The target is a eumetazoan RNA 3'-terminal phosphate cyclase-like protein, or a portion of it: MAPRREDILEYDGCNFLRQRLLLSTLSGKPVRVKGIRSDDNEPGLREFEVNLIRLLDKLTNGSTIEVNETGTSLYYQPGLLIGGTLEHECCKQRGIGYYLEVLLGLGPFCKKPLSIILRGVTNNETDPSVDSVKLSAMPTLKKFLIVDDGMEFKINKRGMAPEGGGEVFFRCPNLKQLRPLVFLNPGKIKRIRGTAYAARVSPAIANRIIDAAKGVLLKFL

The starting design is a minibinder of 63 residues: GDDDYVVYLTKAYNPVEEEGTLVFIIVPKDPSARGSVTEEDYATETFDVEGVDAAELDALTVN

Computed backbone of the complex, before any changes:
Amino acid sequence: MAPRREDILEYDGCNFLRQRLLLSTLSGKPVRVKGIRSDDNEPGLREFEVNLIRLLDKLTNGSTIEVNETGTSLYYQPGLLIGGTLEHECCKQRGIGYYLEVLLGLGPFCKKPLSIILRGVTNNETDPSVDSVKLSAMPTLKKFLIVDDGMEFKINKRGMAPEGGGEVFFRCPNLKQLRPLVFLNPGKIKRIRGTAYAARVSPAIANRIIDAAKGVLLKFL
Amino acid sequence: GDDDYVVYLTKAYNPVEEEGTLVFIIVPKDPSARGSVTEEDYATETFDVEGVDAAELDALTVN
Repeated sequence: MAPRREDILEYDGCNFLRQRLLLSTLSGKPVRVKGIRSDDNEPGLREFEVNLIRLLDKLTNGSTIEVNETGTSLYYQPGLLIGGTLEHECCKQRGIGYYLEVLLGLGPFCKKPLSIILRGVTNNETDPSVDSVKLSAMPTLKKFLIVDDGMEFKINKRGMAPEGGGEVFFRCPNLKQLRPLVFLNPGKIKRIRGTAYAARVSPAIANRIIDAAKGVLLKFL
Repeated sequence: GDDDYVVYLTKAYNPVEEEGTLVFIIVPKDPSARGSVTEEDYATETFDVEGVDAAELDALTVN
């Protein structure tokens, strides 16, 4: 049986599920989420949420995970956040970015440096693309962390929705230090770089896209 | 008229280099024709523009 009710964080509905599970794992505090889509024609957790829970189970040792028959109630008692070397097949319903947002938060706090291959959908309309992770999240995290160049993100294959087939590699060292960050100015942009990648379509489309994008941008200069 | 392809657009900001990036991934409209691809499989085009405000980048949602 879980700890006393006062020690369990209780939530209703699946809003902010990733953030709640992330904070539970970091704090060690159990959580209970109930009423998960209870009023929906198809109640309970979706496949992509179950996939996330499986990922958390791979990252930890000794976690307790209980889901009722309808999937409308989830109890999660985190074990020890270990990390290490892992592979994970993400659900196609969401992009790899859905899962990466959790891993970026957990990675620095693992007992062992995290080294993980994720397979699934690299780009869709809903989740952060793997390009966003590589081009924005990685430099941002490196700015806040003092690491010996152990943090790495590679896009090995792209796989678009719905079929996926993409593969990325993420390595995150143990956190050594957090640097306080003071933003005195809004972000500045010295330049914009645009890249168009065309695969299994006419290469001329890439040129047309680039020309159109340049036209739009040059109107503002 | 663009029934042959779809475009996935990523807008990214690198605060270290103070650089905005637009990434367009262009693939067949038919999902069965897409498959997984490596960098060698792409035709790639790039451009650079300097002097653009952050507010102007946020306004580029376009069409």

The site centers on an exposed target strand, Arg191 to Ala199, which pairs with the binder's second and third strands. A target helix alongside offers hydrophobic side chains from Ile205 to Phe220, and lysines and arginines are scattered around the site. Every structure and outcome here reflects how a predictive model sees the interface, and none is an experimental measurement. Each mutant is made from, and compared with, the best design so far, called the template.

The first mutant, Val37Ile, alters a binder loop residue that shares a backbone hydrogen bond with target Arg158 and rests against target Ala199. The mutation is predicted to stabilize the complex and enters the template. Isoleucine keeps both contacts, while binder Asp41 gains a salt bridge to target Arg200 and binder Arg34 reaches target Met160. A few other contacts lapse, but the extra carbon may settle the loop more favorably.

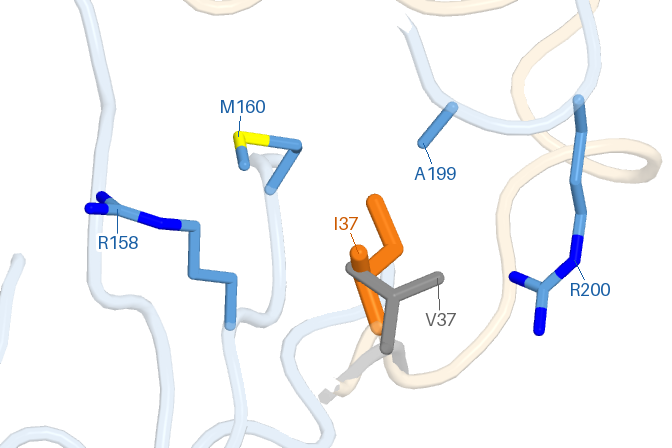
Val37Ile, with the old side chain in gray, the new one in orange, and target Arg158, Met160, Ala199 and Arg200 in blue. The close-ups each come from a single predicted structure, whose polar contacts are dashed; the discussion ignores those that don't recur across predictions.

Glu50Asp shortens a side chain on the binder's third strand that lies against target Arg191. Predicted binding is about the same, and the template keeps glutamate. Aspartate only grazes the arginine, which suggests that the original contact contributes little.

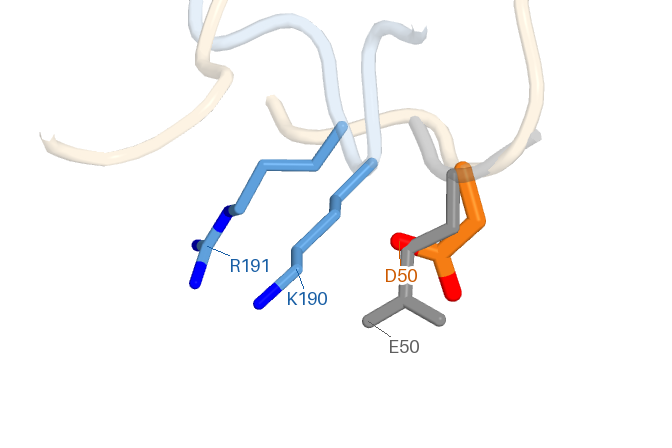
Glu50Asp beside target Lys190 and Arg191.

On the same strand, Thr44Ile replaces a threonine that touches target Tyr197. The mutant matches the template in silico and is set aside. Isoleucine meets the same ring, so either β-branched side chain appears to serve, with or without a hydroxyl.

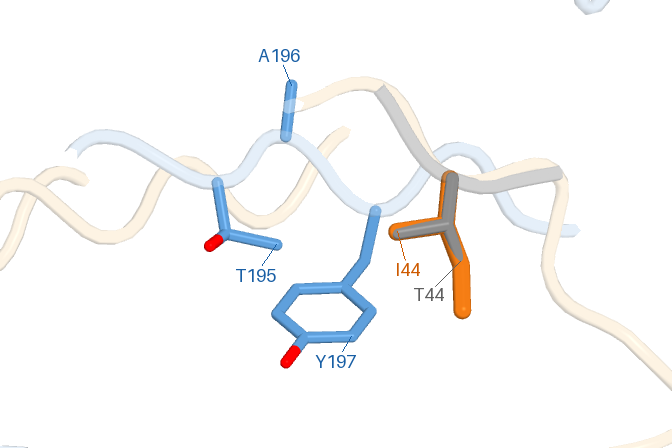
Thr44Ile with target Thr195, Ala196 and Tyr197.

Val16Asp puts a charge on a binder loop where valine contacts target Lys143. Predicted stability is essentially unchanged, so valine stays. Aspartate forms a salt bridge with the lysine, but binder Tyr13 loses a hydrogen bond to target Ser136, and binder Asn14 loses touch with target Pro139. The gain and losses may cancel.

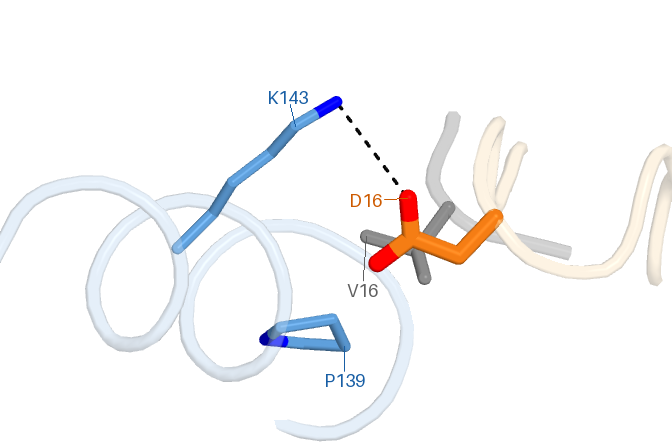
Val16Asp near target Pro139 and Lys143.

In the binder's helix, Glu56Ala trims a residue that leans on target Phe220. Predicted binding is stronger, and this mutant becomes the template. Alanine retains the contact, and the same phenylalanine now also touches binder Ala55 and shares a backbone hydrogen bond with binder Asp53. A small, helix-favoring residue probably fits this hydrophobic surface better than a long, charged one.

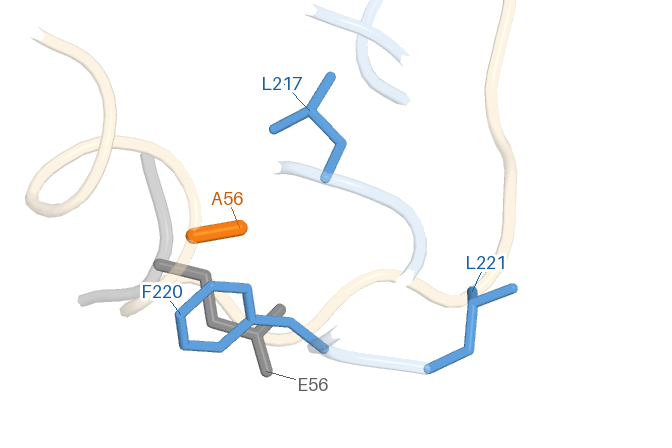
Glu56Ala with target Leu217, Phe220 and Leu221.

Ala33Leu enlarges a binder loop residue that only brushes target Arg200. The mutation is neutral in silico and is not adopted. The leucine's backbone hydrogen-bonds to that arginine, as does the backbone of binder Gly35, while binder Arg34 trades its bond there for one to target Met160. The loop seems to exchange partners without net benefit.

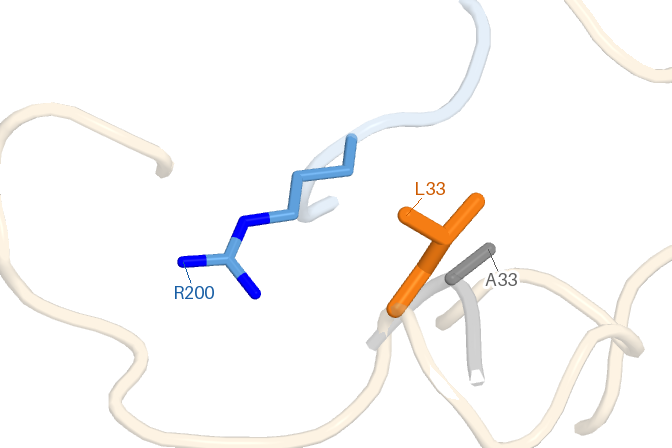
Ala33Leu next to target Arg200.

Asp41Asn removes the charge from the binder loop residue that forms a salt bridge with target Arg200. It is predicted to destabilize the complex, so aspartate remains. Asparagine makes only marginal contact with the target. Because the two side chains are nearly the same size, the lost charge pair is the likely cause.

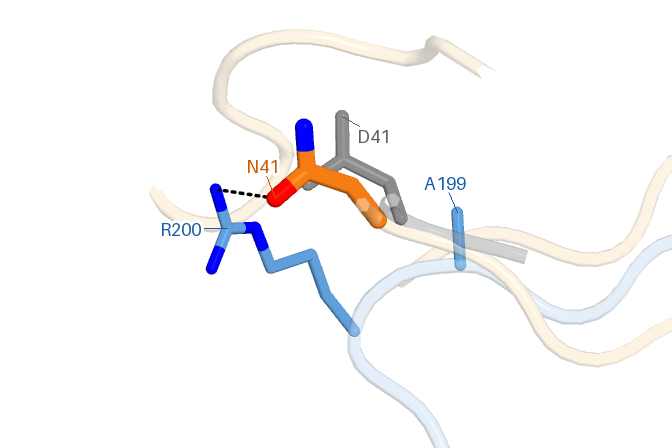
Asp41Asn alongside target Ala199 and Arg200.

On the binder's first strand, Tyr8Leu replaces a ring that touches target Asn123, Asn124 and Met160. Predicted binding holds steady, and the template is unchanged. Of these partners leucine reaches only Asn123, implying that the ring's wider contacts are dispensable.

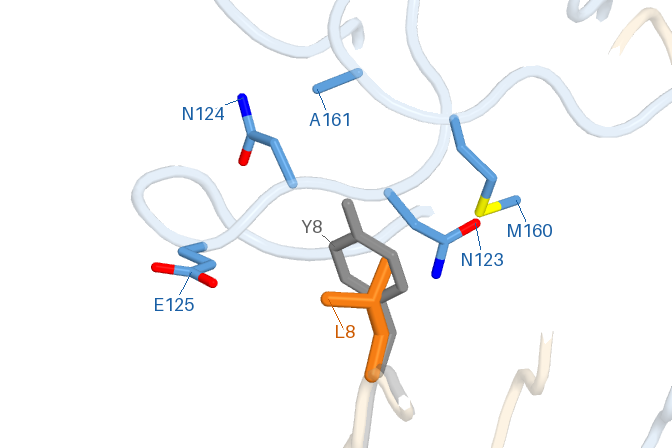
Tyr8Leu among target Asn123, Asn124, Glu125, Met160 and Ala161.

The next mutant combines Ala33Leu, Phe47Glu and Leu57Ile. In the template, the alanine skims target Arg200, and the leucine, in the binder's helix, contacts target Ile189 and Ile192. The phenylalanine, on the third strand, pairs its backbone with target Gly194 and lays its ring against target Ile210, Ala213, Lys214 and Leu217. The mutant outperforms the template in silico, and all three mutations are carried forward.

Binder Glu47 keeps the backbone pairing and the contact with target Ile210, exchanging the remaining packing for a salt bridge to target Lys214. Binder Ile57 holds only target Ile192, and the backbone of binder Leu33 again bonds to target Arg200. The salt bridge is a plausible source of the gain, and Ala33Leu alone was neutral, but no single mutation can be credited.

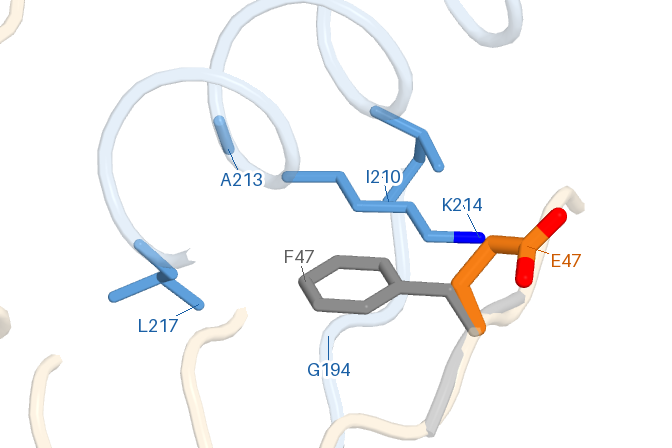
Phe47Glu with target Gly194, Ile210, Ala213, Lys214 and Leu217.

Glu18Asp shortens a residue on the binder's second strand that holds target Lys190 by both a backbone hydrogen bond and a salt bridge. The complex is predicted to be about as stable as before, and glutamate is retained. Aspartate keeps only the backbone bond, so this salt bridge appears to be worth little, perhaps because water competes for the charges.

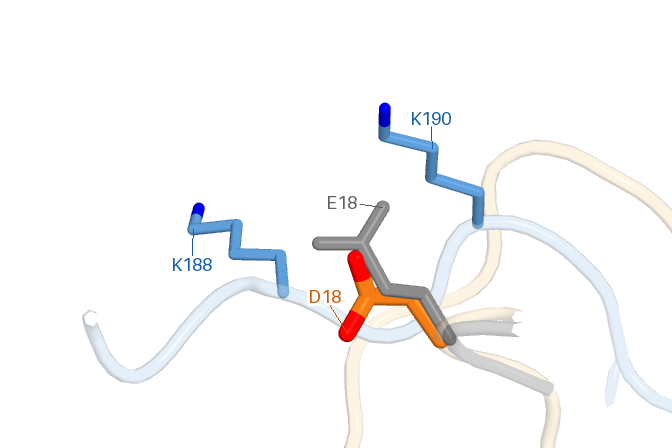
Glu18Asp beside target Lys188 and Lys190.

Gly51Asn adds a side chain to a binder loop in faint contact with target Lys190 and Leu221. The mutant ties with the template in silico and is not kept. Asparagine makes a backbone hydrogen bond to the lysine, but glycine does so too in the starting design, so the bond probably does not depend on the side chain.

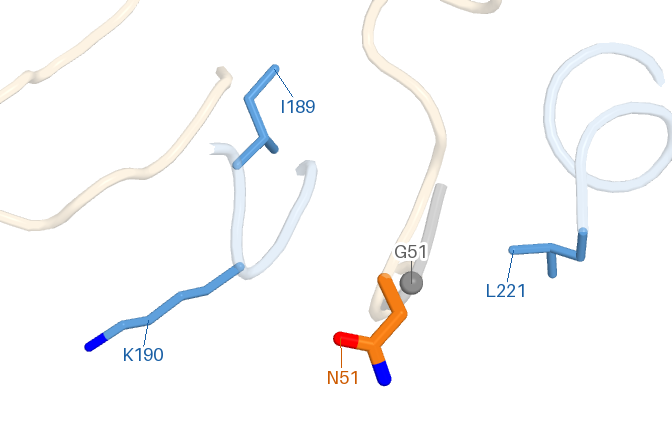
Gly51Asn near target Ile189, Lys190 and Leu221.

Arg34Met changes a binder loop residue that lies against target Met160 and bonds to its backbone. Predicted binding is neither stronger nor weaker, leaving arginine in place. Methionine preserves both interactions, which suggests that they need no positive charge.

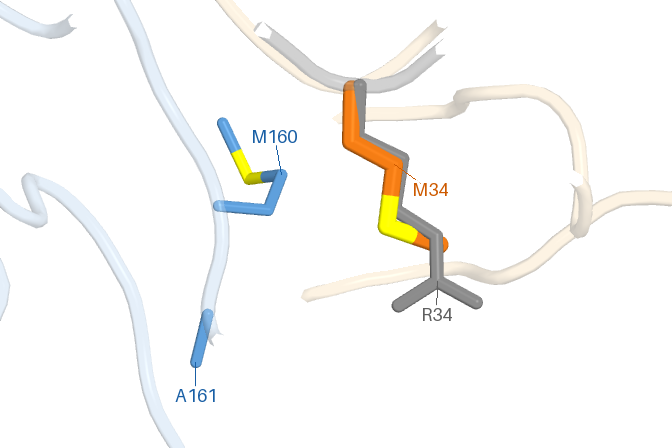
Arg34Met with target Met160 and Ala161.

Just past the binder's helix, Leu60Val shrinks a side chain that touches target Ala213, Val216 and Leu217. The mutation is predicted to stabilize the complex and joins the template. Valine gives up the alanine but keeps the other two partners. Farther away, binder Ile26 regains contact with target Val201, and the loop around binder Arg34 rearranges its hydrogen bonds. Valine may sit more easily against the target helix, though the local contacts do not explain the gain.

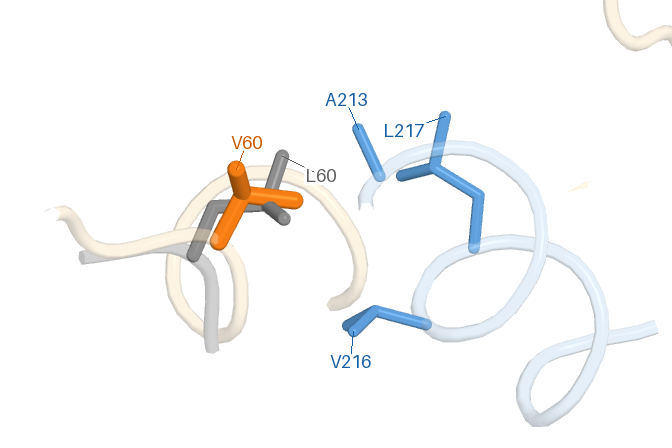
Leu60Val against target Ala213, Val216 and Leu217.

Glu18Gly, Glu50Asp and Val60Leu are then made together. In the template, binder Glu18 engages target Lys188 and Lys190, binder Glu50 touches target Arg191, and binder Val60 meets target Val216 and Leu217. This mutant underperforms in silico and is discarded. Glycine keeps only the backbone bond to target Lys190, aspartate scarcely reaches the target, and leucine again touches target Ala213. Undoing the favorable valine could account for the decline, and a flexible glycine may also loosen the strand, but the effects cannot be separated.

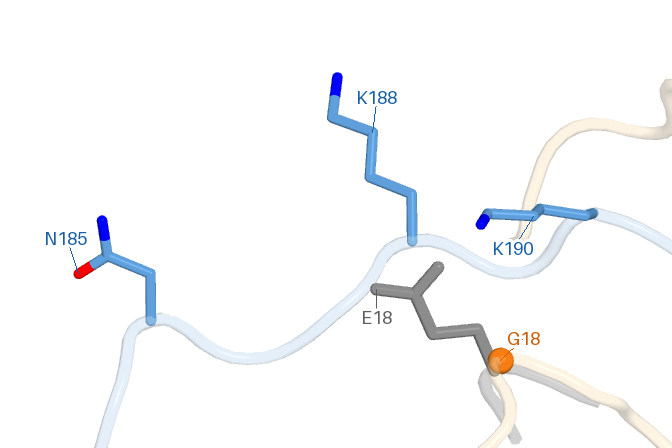
Glu18Gly with target Asn185, Lys188 and Lys190.

Val23Tyr places an aromatic ring midway along the binder's second strand, where valine contacts target Asp131 and Tyr197. Predicted binding is far weaker, and the template keeps valine. Tyrosine adds contacts with target Leu135 and Thr195 and hydrogen bonds to target Arg158 and Tyr197, yet binder Ile25 loses its hold on that target tyrosine. The bulky ring probably crowds a closely fitted region, at a cost the added contacts cannot repay.

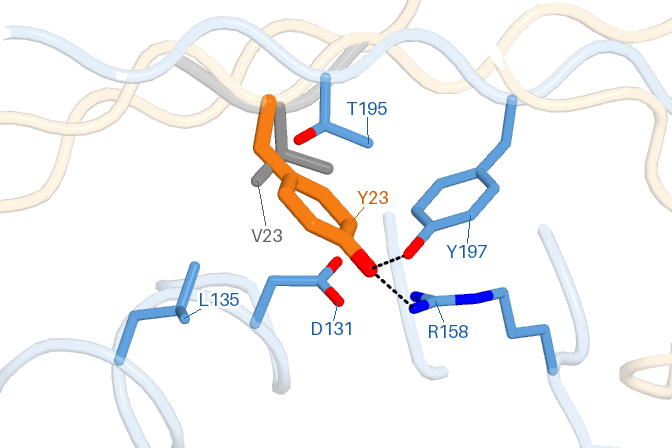
Val23Tyr among target Asp131, Leu135, Arg158, Thr195 and Tyr197.

Thr44Ile is tried on the current template, where the threonine still adjoins target Tyr197. Predicted stability again shows no appreciable change, and threonine stays. Isoleucine makes the same contact, so the position seems to accept either residue in both backgrounds.

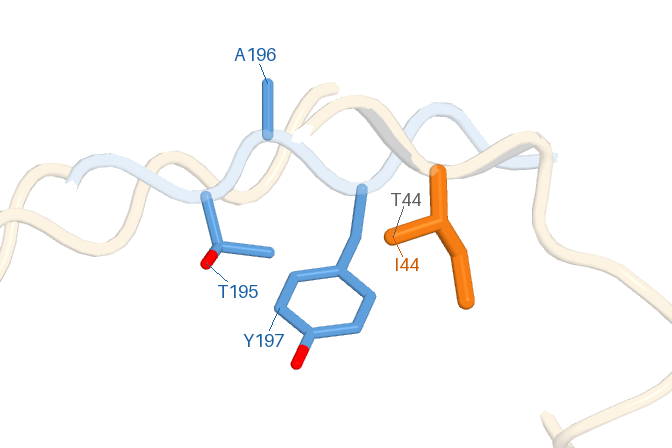
Thr44Ile beside target Thr195, Ala196 and Tyr197.

The best design of the series carries Ala33Leu, Val37Ile, Phe47Glu, Glu56Ala, Leu57Ile and Leu60Val. It far outperforms the starting design in silico, and its interface is predicted with confidence.

Its sequence is: GDDDYVVYLTKAYNPVEEEGTLVFIIVPKDPSLRGSITEEDYATETEDVEGVDAAAIDAVTVN

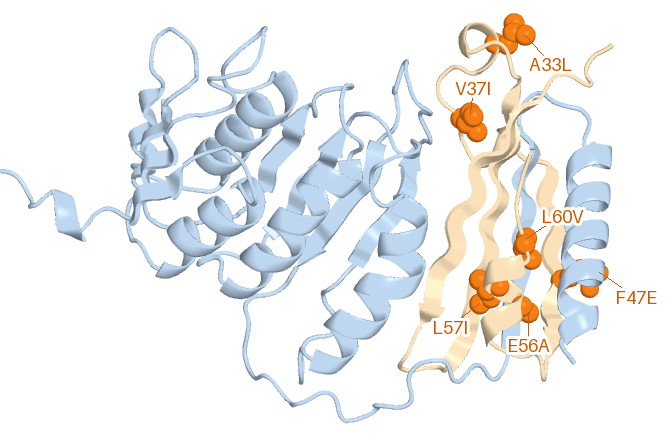
The whole final complex, with the target in pale blue, the binder in pale orange, and side chains that differ from the start as orange spheres.

Against this target, the predictions favor a binder whose strands pair with both edges of the target's Arg191 to Ala199 strand. Hydrophobic side chains from binder Leu22 to Ile26 form the center of the interface, with binder Phe24 and Ile26 reaching the adjacent target helix. Binder position 23 is best kept compact, since tyrosine there brings the largest predicted loss. Toward the far end of that target helix, small nonpolar residues are preferred: alanine at binder position 56 and valine at 60.

In the binder's long loop, the predictions favor isoleucine at 37 and a negative charge at 41, facing target Arg200. Glutamate at binder position 47, facing target Lys214, is supported as part of a set with binder Leu33 and Ile57. Binder positions 8, 16, 34, 44, 50 and 51 tolerate the substitutions tried, and 18 accepts aspartate. The changes to avoid are neutralizing binder Asp41, returning to leucine at 60, and adding bulk at 23, even when that bulk makes more contacts.